Biochemist: The target is dephospho-CoA kinase, or a part of it: MMLIGLTGGIASGKSLVAEELKRLGAHLIDADEIAREVVKRGLPAYNEIVKEFGEKILNPDKTINRKVLGNIVFSNTELRRRLERITHPKIRKKIDKYIKEIKGRNPDAIIVVDAVG

The starting antibody Fv is: VH: EVQLQESGPSLVKPSQTLSLTCSVTGDSIKSSPWSWIRKFPGNKLEYMGYIDDDGDTYYHPSLKSRISITRDTSKNQHYLQLSSVTTEDTATYYCANYDGEYWGEGTLVTVSA VL: DIVLTQSPATLSVTPGDSVSLSCRASQSVSKLLHWYQQKSHESPRLLIKYADELESGIPSRFSGSGSGTDFTLSINSVETEDFGMYFCQQILGNVRTFGGGTKLEIK

Where does it sit?

Structural biologist: On helical stretches spanning Pro44 to Lys51 and Lys90 to Lys97, and on loops carrying Arg41, Gly42, Glu55 and Lys62. Numbering is sequential along each chain, and residues not marked VH or VL are the target's. Structures and binding effects here, however plausible, are computed rather than measured.

Biochemist: The first round puts arginine in place of VL Lys31 and valine in place of VL Ile91. What happens?

Structural biologist: Computed binding goes down. VL Arg31 still touches Lys62 but brings positive charge close to it, probably unfavorably. The pose shifts, and VL 91 loses its backbone hydrogen bond to Asn47.

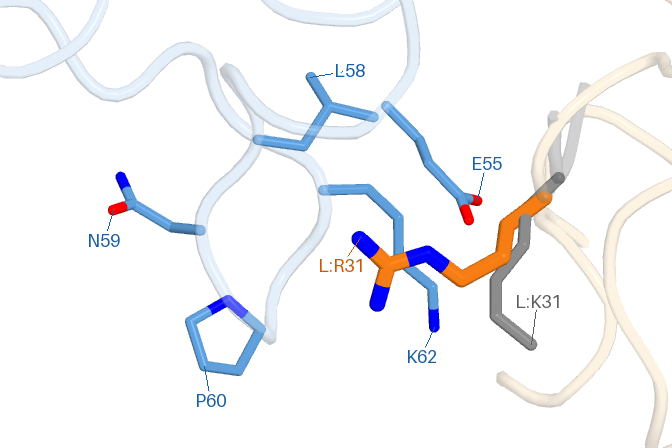
Arginine in place of VL Lys31 near Glu55 and Lys62, with old side chains gray, new ones orange and target residues blue. Dashes in these pictures mark polar contacts in a single prediction; a bond that most other predictions lack is treated as absent in the text.

Biochemist: What about leucine in place of VH Tyr50 and tyrosine in place of VH Asp56?

Structural biologist: Predicted binding is far weaker, with no reliable pose. VH Tyr50 rests on Pro44 and VH Asp56 pairs with Lys90 and Lys93, so both a ring contact and salt bridges are sacrificed.

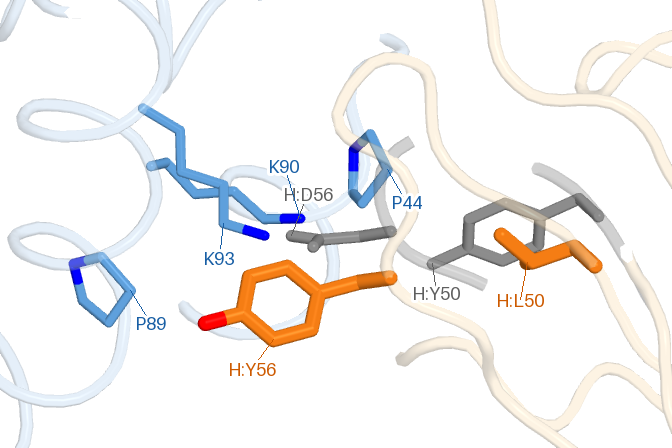
VH Leu50 and Tyr56 with Pro44, Lys90 and Lys93.

Biochemist: Lysine in place of VH Pro33, with phenylalanine in place of VH Tyr50?

Structural biologist: Computed binding drops sharply, and the placement becomes uncertain. Both original residues contact Pro44. A charge may suit that nonpolar ring poorly, though the missing hydroxyl could also matter.

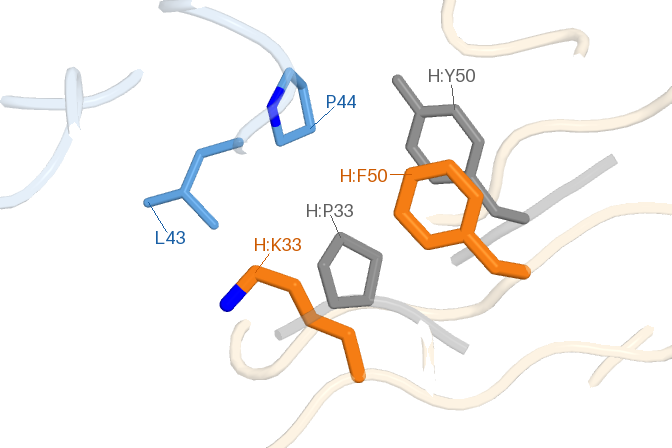
VH Lys33 and Phe50 with Leu43 and Pro44.

Biochemist: Valine in place of VH Tyr98, and tryptophan in place of VL Glu53?

Structural biologist: Predicted binding is much weaker, without a dependable structure. VH Tyr98 covers Gly42, Leu43 and Pro44 and hydrogen-bonds to Asn47, while VL Glu53 bridges Arg41 and Lys62. Valine lacks the reach, and tryptophan the charge.

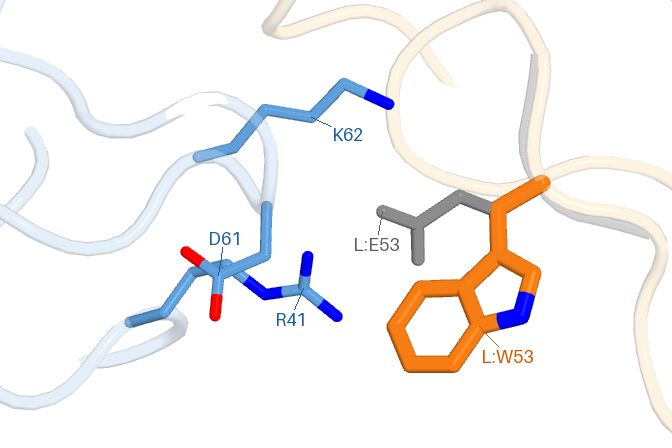
VL Trp53, overlaid on the earlier pose, near Arg41 and Lys62.

Biochemist: Serine in place of VH Asp52, plus lysine in place of VL Ser30?

Structural biologist: Computed binding falls steeply, and no pose is trustworthy. Serine cannot keep the salt bridge to Lys90. VL Ser30 only grazes Val50, Gly54 and Glu55, but lysine adds charge to an already basic neighborhood.

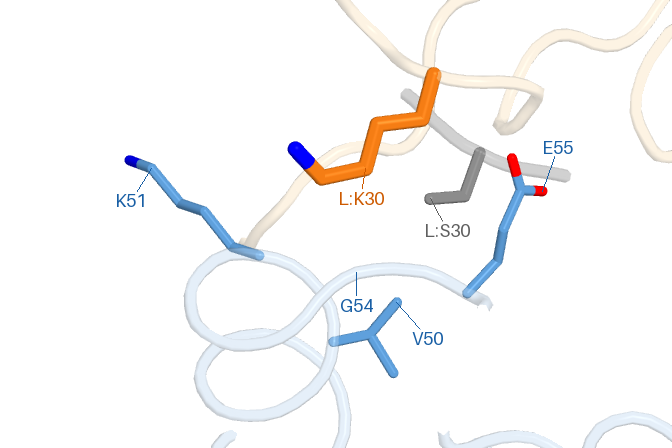
VL Lys30 near Val50, Lys51 and Glu55.

Biochemist: And phenylalanine in place of VL Ser30, with methionine in place of VL Asn94?

Structural biologist: Predicted binding is again far weaker, with the pose unresolved. Methionine cannot reproduce the side-chain hydrogen bond from VL Asn94 to Glu48, and phenylalanine may crowd the space near Glu55.

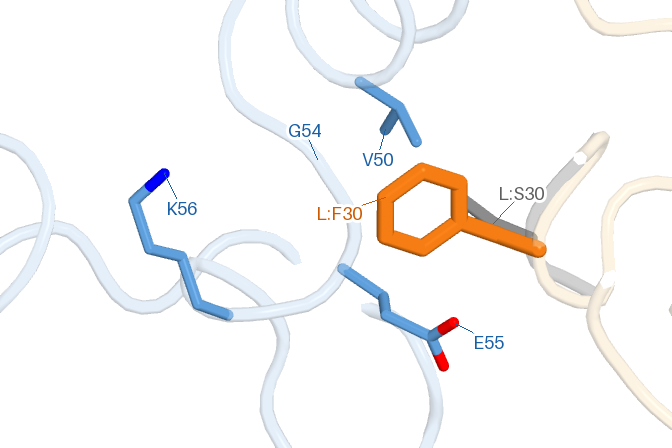
VL Phe30, overlaid on the earlier pose, near Val50 and Glu55.

Biochemist: What of aspartate in place of VH Ser32 and phenylalanine in place of VH Asp54?

Structural biologist: Computed binding goes up, making this the best design so far. VH Asp54 touches just Lys93, whereas phenylalanine, in a shifted pose, lies against Lys93, Lys94 and Lys97. Lysines have long hydrocarbon stems that can support a ring, which may explain the gain. Neither residue at VH 32 makes a steady target contact.

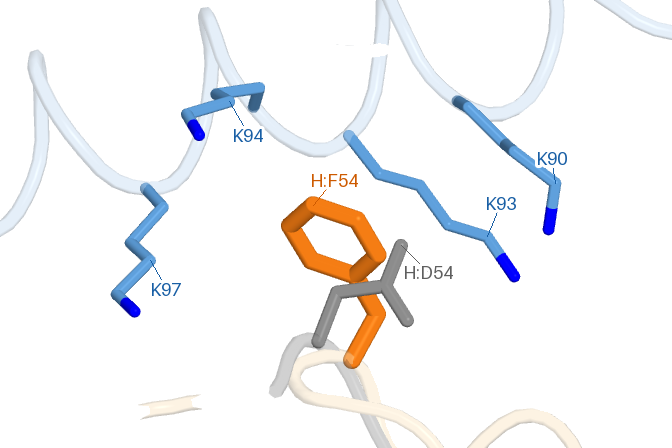
VH Phe54 among Lys90, Lys93, Lys94 and Lys97.

Biochemist: On that design, asparagine in place of VH Asp99 and glutamine in place of VL Ile91?

Structural biologist: Predicted binding is stronger, and both changes carry forward. VH Asp99 hardly reaches Gly42, but asparagine, whose amide can donate a hydrogen bond, packs there and bonds to its backbone. That plausibly outweighs the backbone bond VL 91 loses with Asn47.

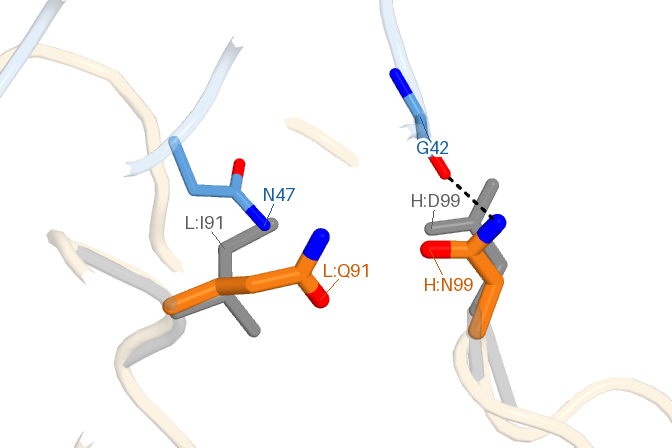
VH Asn99 and VL Gln91 with Gly42 and Asn47.

Biochemist: Next, isoleucine in place of VH Pro33 and proline in place of VL Lys31?

Structural biologist: Computed binding goes up, so this becomes the best design so far. VH Ile33 retains the Pro44 contact. VL Pro31 adds Leu58 to its Lys62 contact and removes a positive charge, which probably helps. VL Ser30 takes over from VL Ser67 in hydrogen-bonding to Glu55.

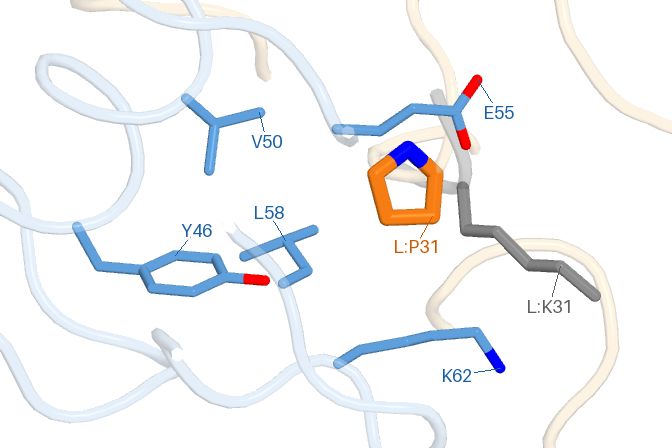
VL Pro31 near Leu58 and Lys62.

Biochemist: From there, arginine in place of VL Leu32 and leucine in place of VL Tyr50?

Structural biologist: Predicted binding is much weaker. VL Leu32 nestles against Tyr46, Asn47 and Val50, and arginine loses Tyr46. VL Leu50 still touches Arg41 and Lys62 but trades the tyrosine's hydrogen bond to the Gly42 backbone for a backbone bond to Lys62. VL Gly93 also loses its bond to Asn47.

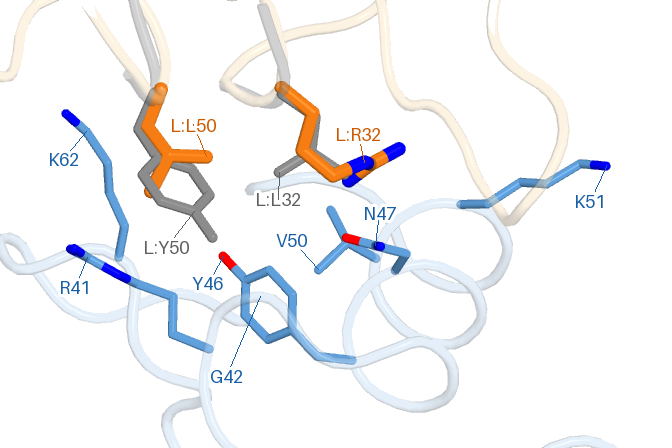
VL Arg32 and Leu50 with Arg41, Gly42, Tyr46, Val50 and Lys62.

Biochemist: Glutamine in place of VH Asn99, with glutamate in place of VL Pro31?

Structural biologist: Computed binding goes down. Glutamine preserves the Gly42 contacts, so suspicion falls on VL Glu31, which gives up Leu58 and brings negative charge near Glu55. The bond from VL Ser30 to Glu55 disappears too.

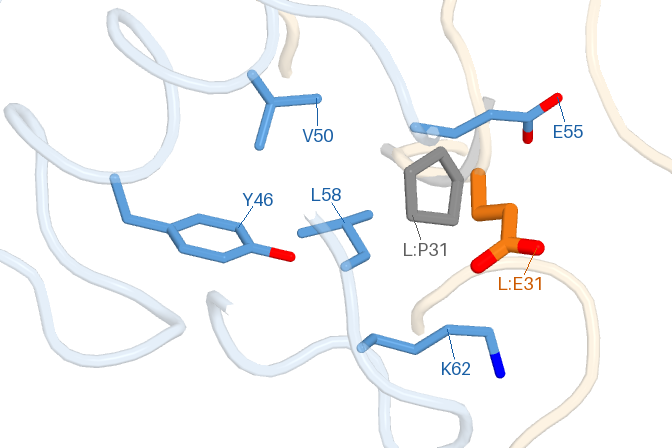
VL Glu31 near Glu55, Leu58 and Lys62.

Biochemist: Tyrosine in place of VH Phe54, and arginine in place of VL Asn94?

Structural biologist: Predicted binding is weaker. By now VH Phe54 also reaches Lys90, which tyrosine does not. VL Asn94 rests on Glu48, but arginine finds no steady partner despite its complementary charge. VL Tyr50 and VL Glu53 also let go of Lys62.

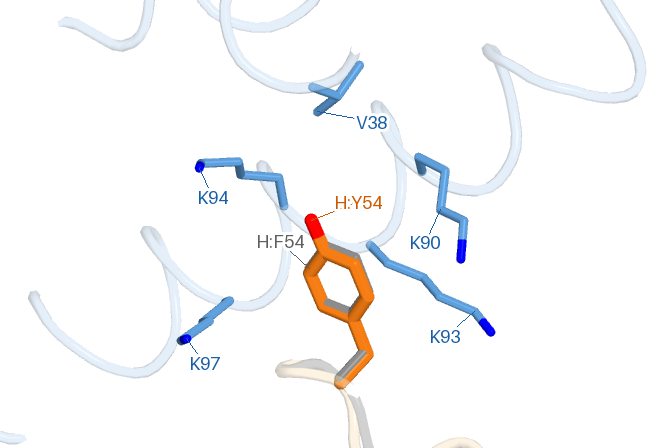
VH Tyr54 among Lys90, Lys93, Lys94 and Lys97.

Biochemist: How about valine in place of VH Tyr50 and arginine in place of VH Tyr98?

Structural biologist: Computed binding goes down a long way. Neither replacement touches Pro44, as both rings did. VH Arg98 bonds to the Gly42 backbone, but VH Asn99 loses its own hold there, and the tyrosine's bond to Asn47 is gone.

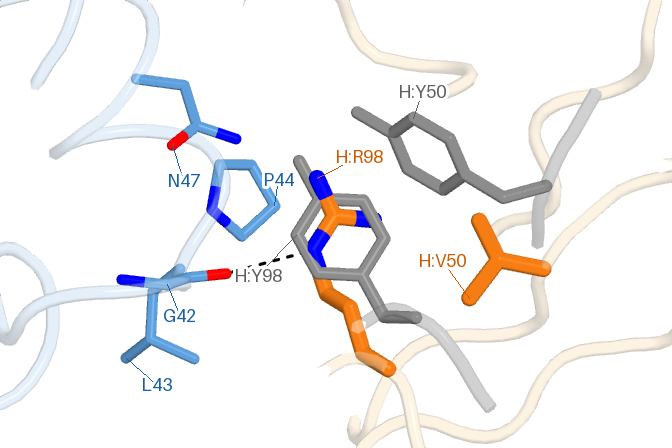
VH Val50 and Arg98 with Gly42, Pro44 and Asn47.

Biochemist: Threonine in place of VH Tyr50, with proline in place of VL Gly93?

Structural biologist: Predicted binding is weaker. Threonine seems too short to reach Pro44. Proline, which has no backbone NH, touches Glu48 and Lys51 but lacks the glycine's backbone bond with Asn47.

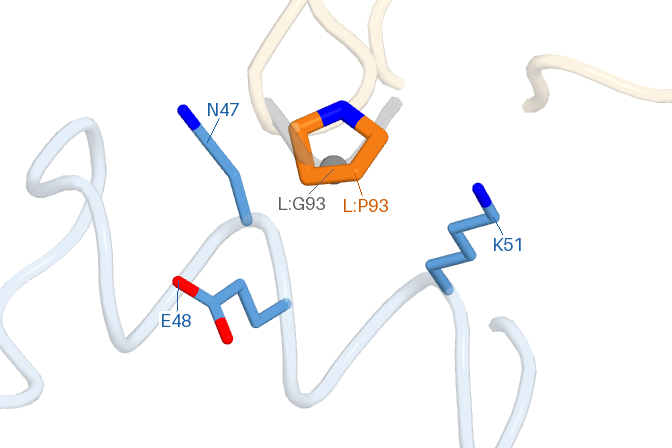
VL Pro93 near Asn47, Glu48 and Lys51.

Biochemist: Arginine in place of both VL Ser30 and VL Glu53?

Structural biologist: Computed binding falls sharply. VL Arg30 turns a hydrogen bond with Glu55 into a salt bridge, but approaches Lys62. VL Arg53 replaces salt bridges to Arg41 and Lys62 with a like charge beside Arg41. Repulsion probably dominates.

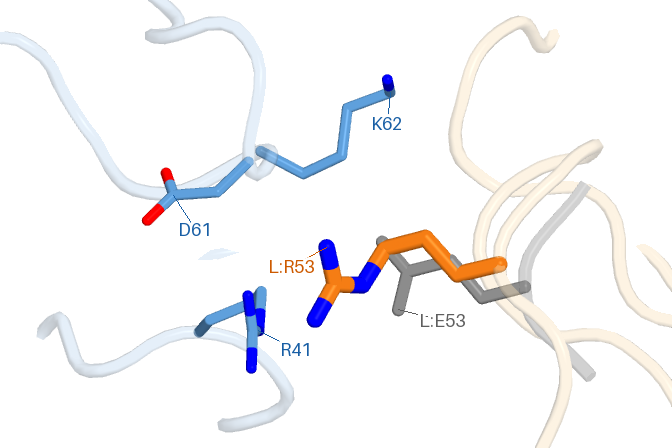
VL Arg53 near Arg41, Asp61 and Lys62.

Biochemist: Serine in place of VH Tyr50, and phenylalanine in place of VL Leu32?

Structural biologist: Predicted binding is far weaker, with no credible pose. Serine offers Pro44 little surface, and a rigid ring may not fit where leucine meets Tyr46, Asn47 and Val50.

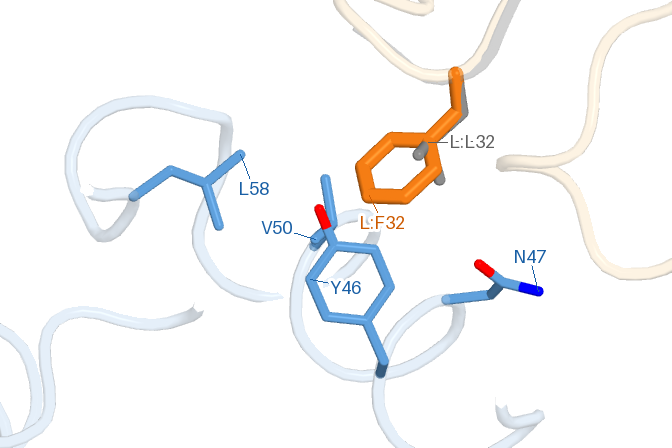
VL Phe32, overlaid on the earlier pose, near Tyr46, Asn47 and Val50.

Biochemist: Tyrosine in place of VL Leu32, with serine in place of VL Gly93?

Structural biologist: Computed binding drops steeply, leaving the pose in doubt. Bulk at VL 32 is again suspect, though a side chain at VL 93 could also disturb the backbone bond with Asn47.

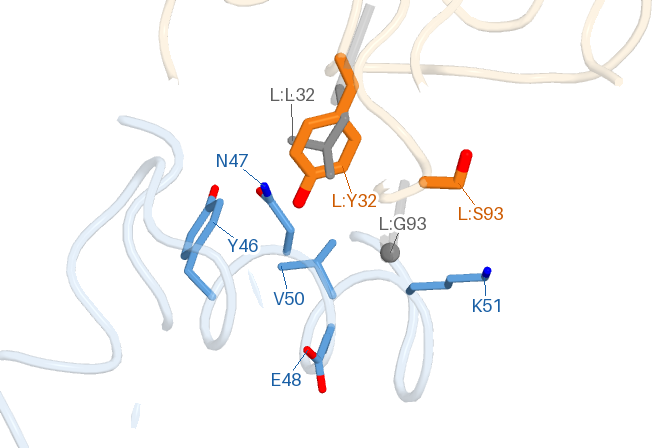
VL Tyr32 and Ser93 with Tyr46, Asn47, Val50 and Lys51.

Biochemist: Which design comes out best overall?

Structural biologist: The one from round nine, carrying VH Asp32, Ile33, Phe54 and Asn99, and VL Pro31 and Gln91. Its interface is confidently modelled, and predicted binding is far stronger than at the start.

Its sequence is: VH: EVQLQESGPSLVKPSQTLSLTCSVTGDSIKSDIWSWIRKFPGNKLEYMGYIDDFGDTYYHPSLKSRISITRDTSKNQHYLQLSSVTTEDTATYYCANYNGEYWGEGTLVTVSA VL: DIVLTQSPATLSVTPGDSVSLSCRASQSVSPLLHWYQQKSHESPRLLIKYADELESGIPSRFSGSGSGTDFTLSINSVETEDFGMYFCQQQLGNVRTFGGGTKLEIK

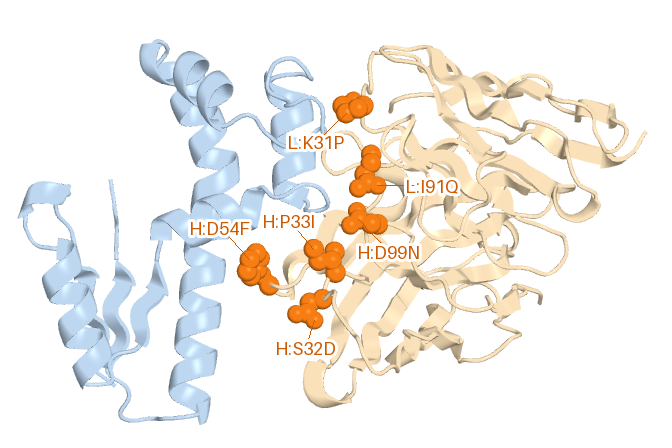
The final complex, target pale blue and binder pale orange, with changed side chains as orange spheres.

Biochemist: So what does this target want?

Structural biologist: The changes came in pairs, so individual credit is inferred. Around Gly42 and Pro44, the predictions favor tyrosines at VH 50, VH 98 and VL 50, a nonpolar residue at VH 33 and an amide at VH 99. The lysine-rich helix suits phenylalanine at VH 54 beside aspartate at VH 56, while Arg41 and Lys62 suit acids at VL 52 and 53. Along Tyr46 to Lys51, they favor leucines at VL 32 and 92, glycine at VL 93 and asparagine at VL 94. Near Glu55 and Leu58, compact, neutral serine and proline at VL 30 and 31 fare best. Avoid added positive charge near Arg41 and Lys62, negative charge beside Glu55, bulky residues at VL 30 and 32, and removing the rings around Pro44.